Researcher: The target is an SCP2 domain-containing protein from a Solirubrobacterales bacterium.

Target sequence: MAGGTAQFEESFARVVCNTPAERLERLMRAPLRGALLKVIFRQMPRHFDRKRGAGMNSSIRWVVTGRMDSTTDVYQLEIEDGRCRVVAGARGSAPALTITLDGVELLRLAAGCSDPMQAYFSGRVTLAGDIMVAARLSSLFRVPRASKPR

Starting minibinder: NPPPPPPSVFRLVFELVVIYLKELPGASKKQRKKFAKKMKKLFKKYKKNDPDFDEDDRRDFEAWFEEIAQ

Predicted structure:
Amino acid sequence: MAGGTAQFEESFARVVCNTPAERLERLMRAPLRGALLKVIFRQMPRHFDRKRGAGMNSSIRWVVTGRMDSTTDVYQLEIEDGRCRVVAGARGSAPALTITLDGVELLRLAAGCSDPMQAYFSGRVTLAGDIMVAARLSSLFRVPRASKPR
Amino acid sequence: NPPPPPPSVFRLVFELVVIYLKELPGASKKQRKKFAKKMKKLFKKYKKNDPDFDEDDRRDFEAWFEEIAQ
């Protein structure tokens, strides 16, 4: 049973990456959206590389769009000297970086089939604040090496 | 025999989403009702009391299962 969660994360990523945008949009407009986002964001600290994050103190606000009623879902990552945690909603202080994207783009980034730099330059992801923090994000989270050929 | 450690809520959600994305496209209304019933059973067996899952989350799952069955 070792690696069972990792197996499901790999299966999830593969299915997401092979699903047309229209189906992902339907998923992200369905009643499950909130629970799915909660799961995705609460998994993020598990993938954080403590060594690469050593000495870093920052906060990143994620603003997820794409709801039918145009409201957003907000999560915030807090990084303190190599420790990462997530909170739902906005904190009182301004974050170092705000990232805005729709739910489909979030799914594809989480699944590893969207390139963060291409997403930024194409306008699929909007950044406000310290762009150097954004550039570091991809190196701060472990790339799933479980996708290696077995 | 004690029950096996429950799967995390993460595993449950990922499993249900995989079924939704992979198995339900092209499904007949009858098949959708069967999937929704199976998903509801799986959700009930998962059970309980993950502090990260609140009452709003449970209502959202139930609304989702009803939507799938339509």

All structures and effects on binding here are computed, not measured.

The first step is p.Phe53Val/p.Asp60Ala. Binder Phe53 grazes target Ala35 and Val39, and binder Asp60 rests on target Pro31. How does this change predicted affinity?

Modeller: It probably lowers it, so the starting design stays. Val53 has no lasting contact, and Ala60 only brushes target Pro31 and Leu32. Both side chains shrink, which may loosen the fit.

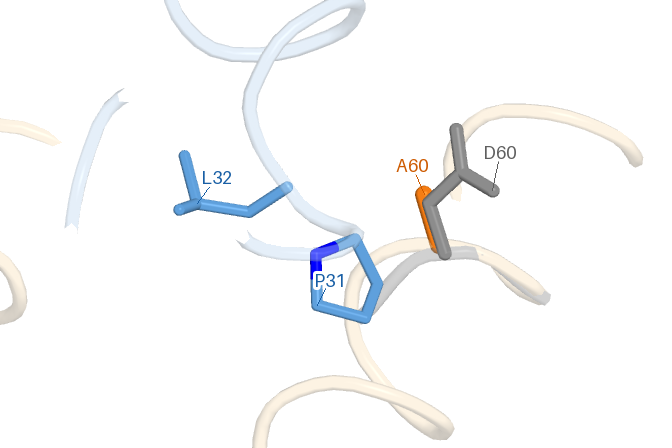
The p.Asp60Ala swap near target Pro31 and Leu32, with the old side chain gray, the new one orange and target residues blue. In every panel, a dashed line is a polar contact in that particular model; the description keeps to bonds found in a majority of the models.

Researcher: Next is p.Phe10Lys/p.Trp64Phe. Phe10 lies against target Val39, Arg42 and Gln43, and Trp64 against target Pro31 and Leu32. Is predicted binding better, worse or the same?

Modeller: Better, and both swaps carry forward. Lys10 keeps target Val39 and hydrogen-bonds to target Gln43, despite sitting near the positive target Arg46. Phe64 adds target Ala30, while binder Leu16, Val17 and Leu21 gain nonpolar contacts. The hydrogen bond, a snugger ring or both may help.

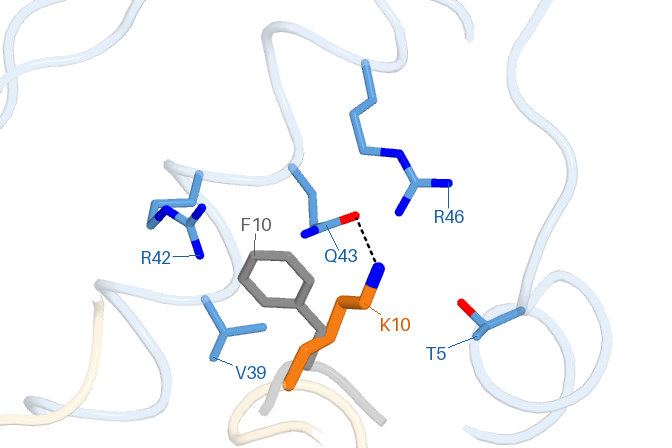
The p.Phe10Lys swap among target Val39, Arg42, Gln43 and Arg46.

Researcher: In p.Glu15Gln/p.Tyr20His, the old residues touch target Phe8 and Leu27, respectively. Any predicted benefit?

Modeller: None, it's a large liability. Gln15 still meets target Phe8, and His20 touches target Arg26 and Leu27. However, binder Leu21 loses target Val16 and binder Phe64 loses target Ala30. The smaller, more polar histidine may support this nonpolar patch poorly.

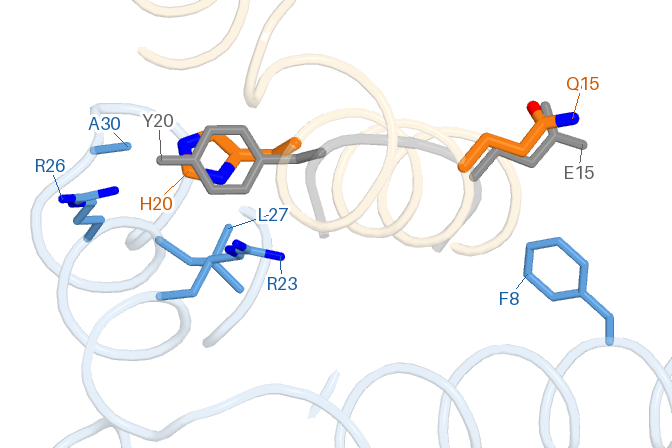
The p.Glu15Gln/p.Tyr20His swaps with target Phe8, Arg26 and Leu27.

Researcher: Take p.Val18Trp/p.Leu21Lys. Val18 contacts target Ser11 and Val15, while Leu21 nestles among target Val15, Val16, Arg23, Leu24 and Leu27. Stronger binder, weaker binder or no change?

Modeller: A much weaker binder by prediction, with no reliable placement on the target. Burying lysine's charge among greasy side chains is likely costly, and tryptophan may be too bulky.

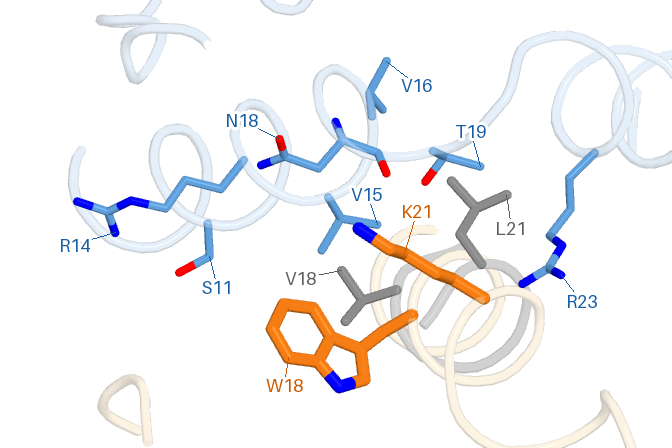
The p.Val18Trp/p.Leu21Lys swaps near target Ser11, Val15, Val16 and Arg23.

Researcher: Now p.Pro7Arg/p.Val9Phe/p.Asp56Glu. Val9 just reaches target Val39, and the other two make no consistent contact. Is the binder improved?

Modeller: It appears so in the predictions, and all three swaps join the best design so far. Phe9 spreads across target Ala35, Lys38 and Val39, while Arg7 and Glu56 stay unengaged. Added nonpolar burial is a plausible reason, though this step doesn't isolate it.

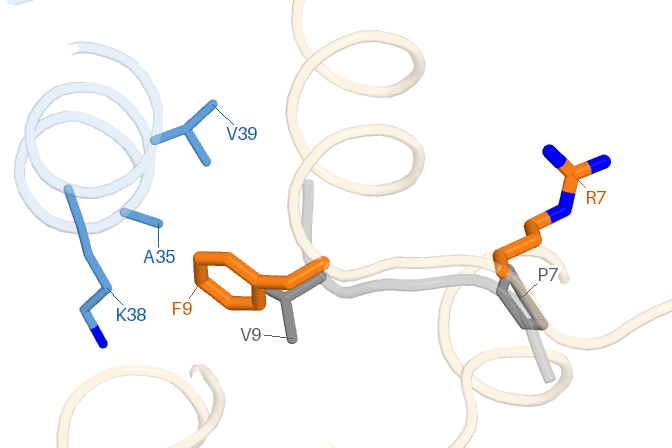
The p.Pro7Arg/p.Val9Phe swaps with target Ala35, Lys38 and Val39.

Researcher: Consider p.Val18Tyr/p.Leu24Gln/p.Asp57Tyr. Val18 touches target Val15, Leu24 skims target Arg23, and Asp57 forms a salt bridge with target Lys38. Does this weaken predicted binding?

Modeller: Yes, greatly. Tyr18 contacts target Ser11, Phe12 and Val15, Tyr57 lies on target Gly34, Ala35 and Lys38, and Gln24 makes no stable contact. The salt bridge goes, as does binder Lys10's hydrogen bond to target Gln43. The new rings apparently can't compensate.

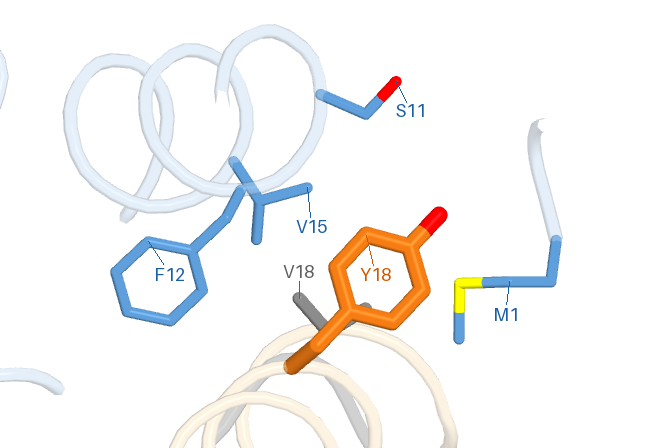
The p.Val18Tyr swap beside target Ser11, Phe12 and Val15.

Researcher: For p.Lys22Met/p.Leu24Trp/p.Pro25Leu, Lys22 leans on target Val15, Pro25 rests on target Arg23, and Leu24 grazes that arginine. What happens to predicted affinity?

Modeller: It probably falls sharply, and no trustworthy complex emerges. Removing proline's rigidity while adding bulk could disturb the turn after the binder's first helix, but no contacts confirm that.

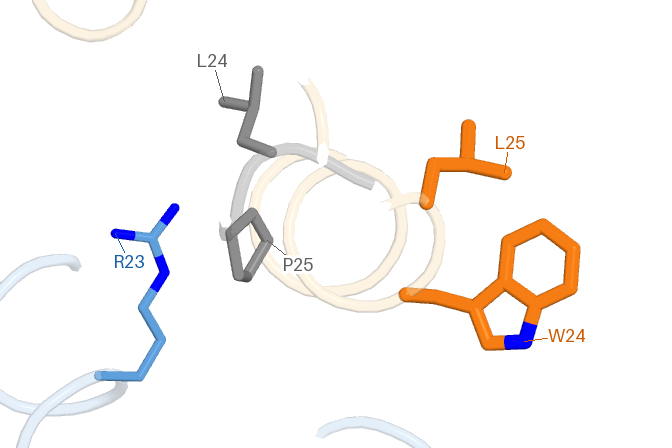
The p.Leu24Trp/p.Pro25Leu swaps by target Arg23, overlaid on the earlier design's pose.

Researcher: Then p.Lys10Phe/p.Glu56Asp/p.Asp60Asn. Lys10 touches target Phe8 and Val39, pairs with target Glu9 and hydrogen-bonds to target Gln43. Glu56 is unengaged, and Asp60 meets target Pro31. Better, worse or the same as the best design so far?

Modeller: Worse, by prediction. Asn60 keeps target Pro31, and Asp56 stays free. Phe10 lies on target Val39, Arg42 and Gln43 but forms neither polar bond. That suggests binder position 10 prefers a polar tip, though the other swaps may contribute.

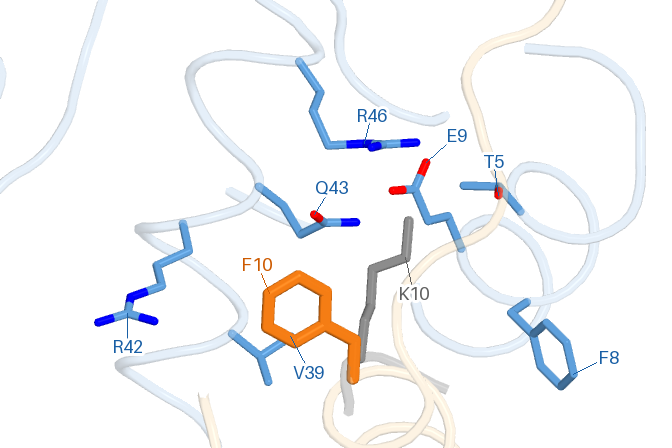
The p.Lys10Phe swap among target Glu9, Val39, Arg42 and Gln43.

Researcher: With p.Arg11Glu/p.Phe14Leu, Arg11 starts against target Phe8, and Phe14 against target Phe8, Glu9, Phe12 and Val39. Is there a predicted gain?

Modeller: No real benefit or harm, so neither is kept. Glu11 retains target Phe8 and hydrogen-bonds to target Thr5. Leu14 loses only target Val39, so it seems to supply enough nonpolar surface.

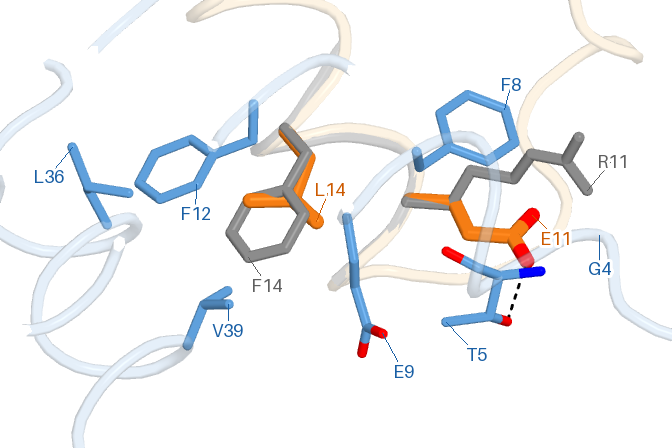
The p.Arg11Glu/p.Phe14Leu swaps near target Thr5, Phe8, Phe12 and Val39.

Researcher: Sort p.Pro25Ser/p.Phe64Ala as stronger, weaker or unchanged. Pro25 sits on target Arg23, and Phe64 covers target Ala30, Pro31 and Leu32.

Modeller: Predicted to be far weaker. Ser25 gains a hydrogen bond to target Arg23, but binder Tyr20 loses its backbone bond to that residue. Ala64 no longer reaches target Ala30, and binder Lys10's bond to target Gln43 disappears. Lost ring surface or a looser turn could be responsible.

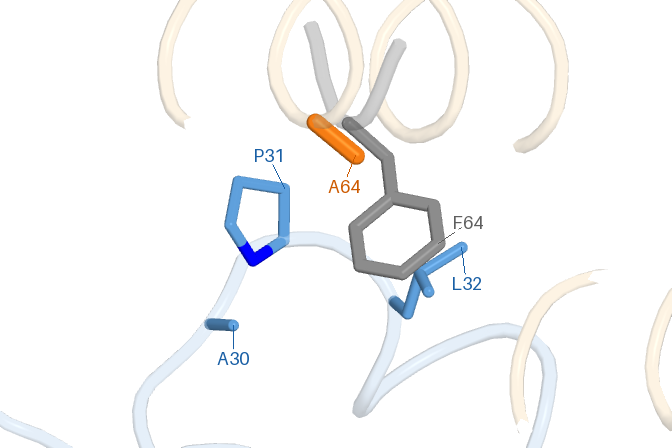
The p.Phe64Ala swap facing target Ala30, Pro31 and Leu32.

Researcher: In p.Phe14Leu/p.Arg58Val, Phe14 again begins on target Phe8, Glu9, Phe12 and Val39, while Arg58 has no regular partner. Does the binder improve?

Modeller: Apparently not, as predicted binding hardly moves. Leu14 holds only target Phe12, Val58 stays unengaged, and binder Asp52 loses its backbone hydrogen bond to target Lys38. Binder position 14 again seems not to need a ring.

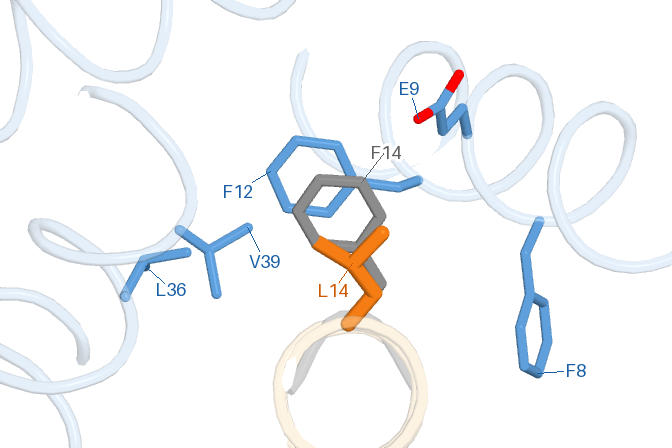
The p.Phe14Leu swap with target Phe8, Glu9, Phe12 and Val39.

Researcher: Next, p.Phe9Asp/p.Tyr20Val/p.Glu67Leu. Phe9 covers target Ala35, Lys38 and Val39. Tyr20 touches target Leu27 and Arg23, with a backbone hydrogen bond to the latter, and Glu67 brushes target Ala30 and Pro31. Does binding suffer?

Modeller: Yes, severely in the prediction, which finds no dependable binding arrangement. Aspartate puts charge on a largely nonpolar patch, and valine lacks tyrosine's reach. Either might unseat the binder's first helix.

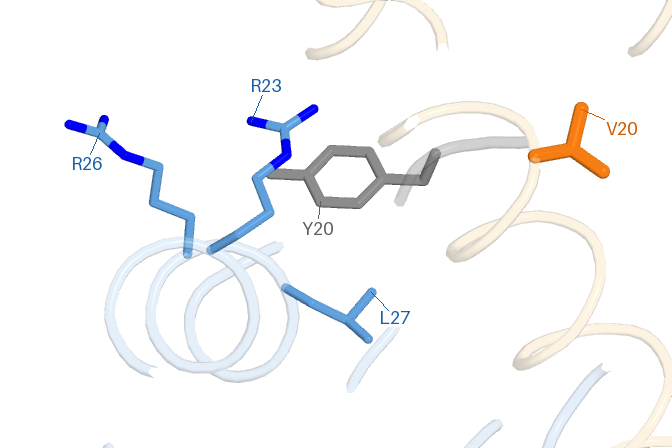
The p.Tyr20Val swap near target Arg23, Arg26 and Leu27, superimposed on the earlier design's pose.

Researcher: How does p.Leu16Gln/p.Lys22Met/p.Asp57Asn affect affinity? Leu16 contacts target Leu32, Lys22 contacts target Val15, and Asp57 pairs with target Lys38.

Modeller: The predicted drop is large, and the binder's position becomes uncertain. Glutamine makes a greasy contact polar, and neutral asparagine cannot form the salt bridge. Met22 also appears in an earlier large loss, so the blame stays shared.

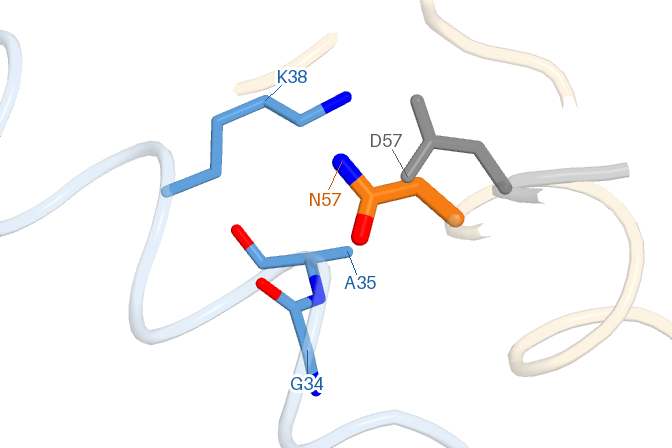
The p.Asp57Asn swap near target Gly34, Ala35 and Lys38, placed on the earlier design's pose.

Researcher: Take p.Lys10Glu/p.Leu24Val/p.Asp54Glu. Lys10 bonds with target Glu9 and Gln43 and touches target Phe8 and Val39, near target Arg46. Leu24 skims target Arg23, and Asp54 pairs with target Lys38. Better, worse or the same?

Modeller: About the same by prediction, so none is adopted. Glu10 keeps target Val39 and the hydrogen bond to target Gln43. Glu54 bridges to target Lys38 and Arg42, and Val24 has no lasting contact. Hydrogen bonding may matter more than charge at binder position 10, though Glu54 could mask a cost.

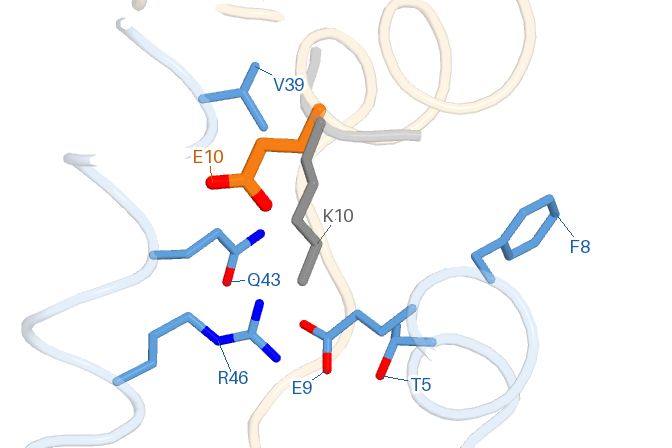
The p.Lys10Glu swap among target Glu9, Val39, Gln43 and Arg46.

Researcher: Now p.Val17Lys/p.Val18Trp/p.Leu21Met. Val17 fits against target Phe12, Leu27 and Leu36, Val18 against target Val15, and Leu21 against target Val15, Val16, Leu24 and Leu27. Any benefit?

Modeller: None. It's a major predicted liability, with no convincing docked structure. Lys17 would bring charge into the hydrophobic center, and Trp18 may crowd it. Methionine is a milder change, but can't be judged separately.

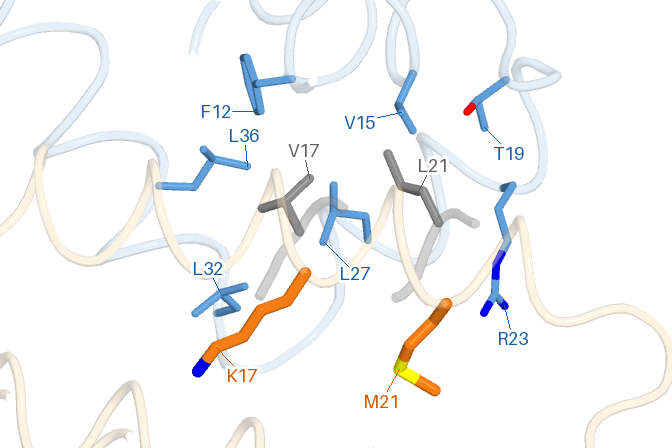
The p.Val17Lys/p.Leu21Met swaps near target Phe12, Val15, Leu27 and Leu36, overlaid on the earlier design's pose.

Researcher: In p.Asp60Tyr/p.Phe61Tyr/p.Phe64Ala, Asp60 touches target Pro31, Phe61 touches target Leu32 and Ala35, and Phe64 spans target Ala30, Pro31 and Leu32. Stronger, weaker or unchanged?

Modeller: Much weaker, as modelled. Tyr60 lies on target Gly34 and Ala35, Tyr61 keeps only target Ala35, and Ala64 only target Leu32. All three are off target Pro31, and binder Phe9 loses its contacts too. The binder's third helix probably sits differently.

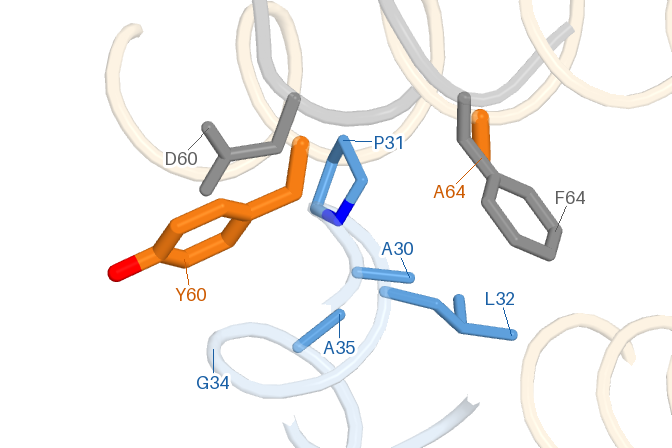
The p.Asp60Tyr/p.Phe64Ala swaps with target Ala30, Pro31, Leu32, Gly34 and Ala35.

Researcher: Is the binder improved by p.Phe9Leu/p.Ala63Leu? Phe9 lies on target Ala35, Lys38 and Val39, and Ala63 on target Pro31.

Modeller: It appears not, since predicted binding is essentially unchanged. Leu9 keeps only target Val39, and Leu63 still meets target Pro31. A sizeable nonpolar side chain may suffice at binder position 9, without the ring's wider reach.

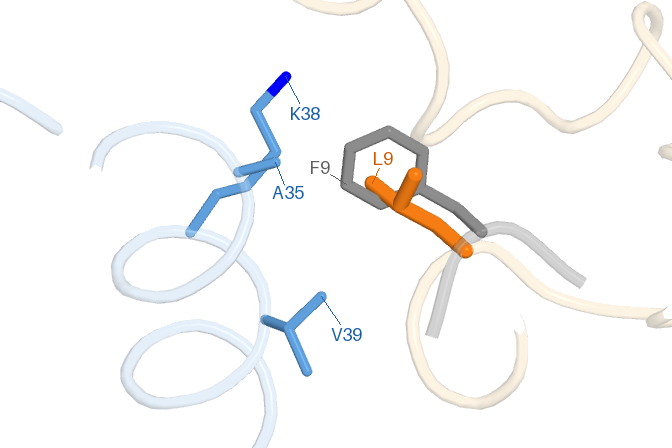
The p.Phe9Leu swap beside target Ala35, Lys38 and Val39.

Researcher: Which design is best overall?

Modeller: The one carrying p.Pro7Arg/p.Val9Phe/p.Phe10Lys/p.Asp56Glu/p.Trp64Phe. It is predicted to bind far better than the start, with a confidently modelled interface.

Its sequence: NPPPPPRSFKRLVFELVVIYLKELPGASKKQRKKFAKKMKKLFKKYKKNDPDFDEEDRRDFEAFFEEIAQ

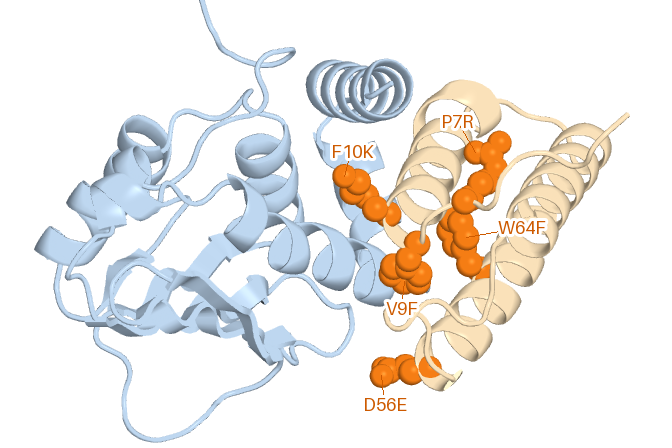
The whole final complex, with the target pale blue, the binder pale orange and side chains that differ from the start as orange spheres.

Researcher: What does this target want from a binder?

Modeller: The predictions favor a nonpolar face on the binder's first helix. Val13, Leu16, Val17, Val18 and Leu21 cover the target's hydrophobic surface around Phe12, Val15, Leu27, Leu32 and Leu36, with binder Tyr20 alongside. Binder positions 9 and 14 accept phenylalanine or leucine. On the third helix, binder Phe61 and Phe64 cover the target's Ala30 to Ala35 stretch.

At the edges, they favor a polar residue at binder position 10 that hydrogen-bonds to target Gln43, and acids at binder positions 52, 54 and 57 facing target Lys38 and Arg42.

Since swaps come in groups, the warnings are inferences. In the binder, avoid charge at 9, 17 or 21, large rings at 18, smaller residues at 20 and alanine at 64, and be wary of replacing Lys22, Pro25, Asp57 or Asp60.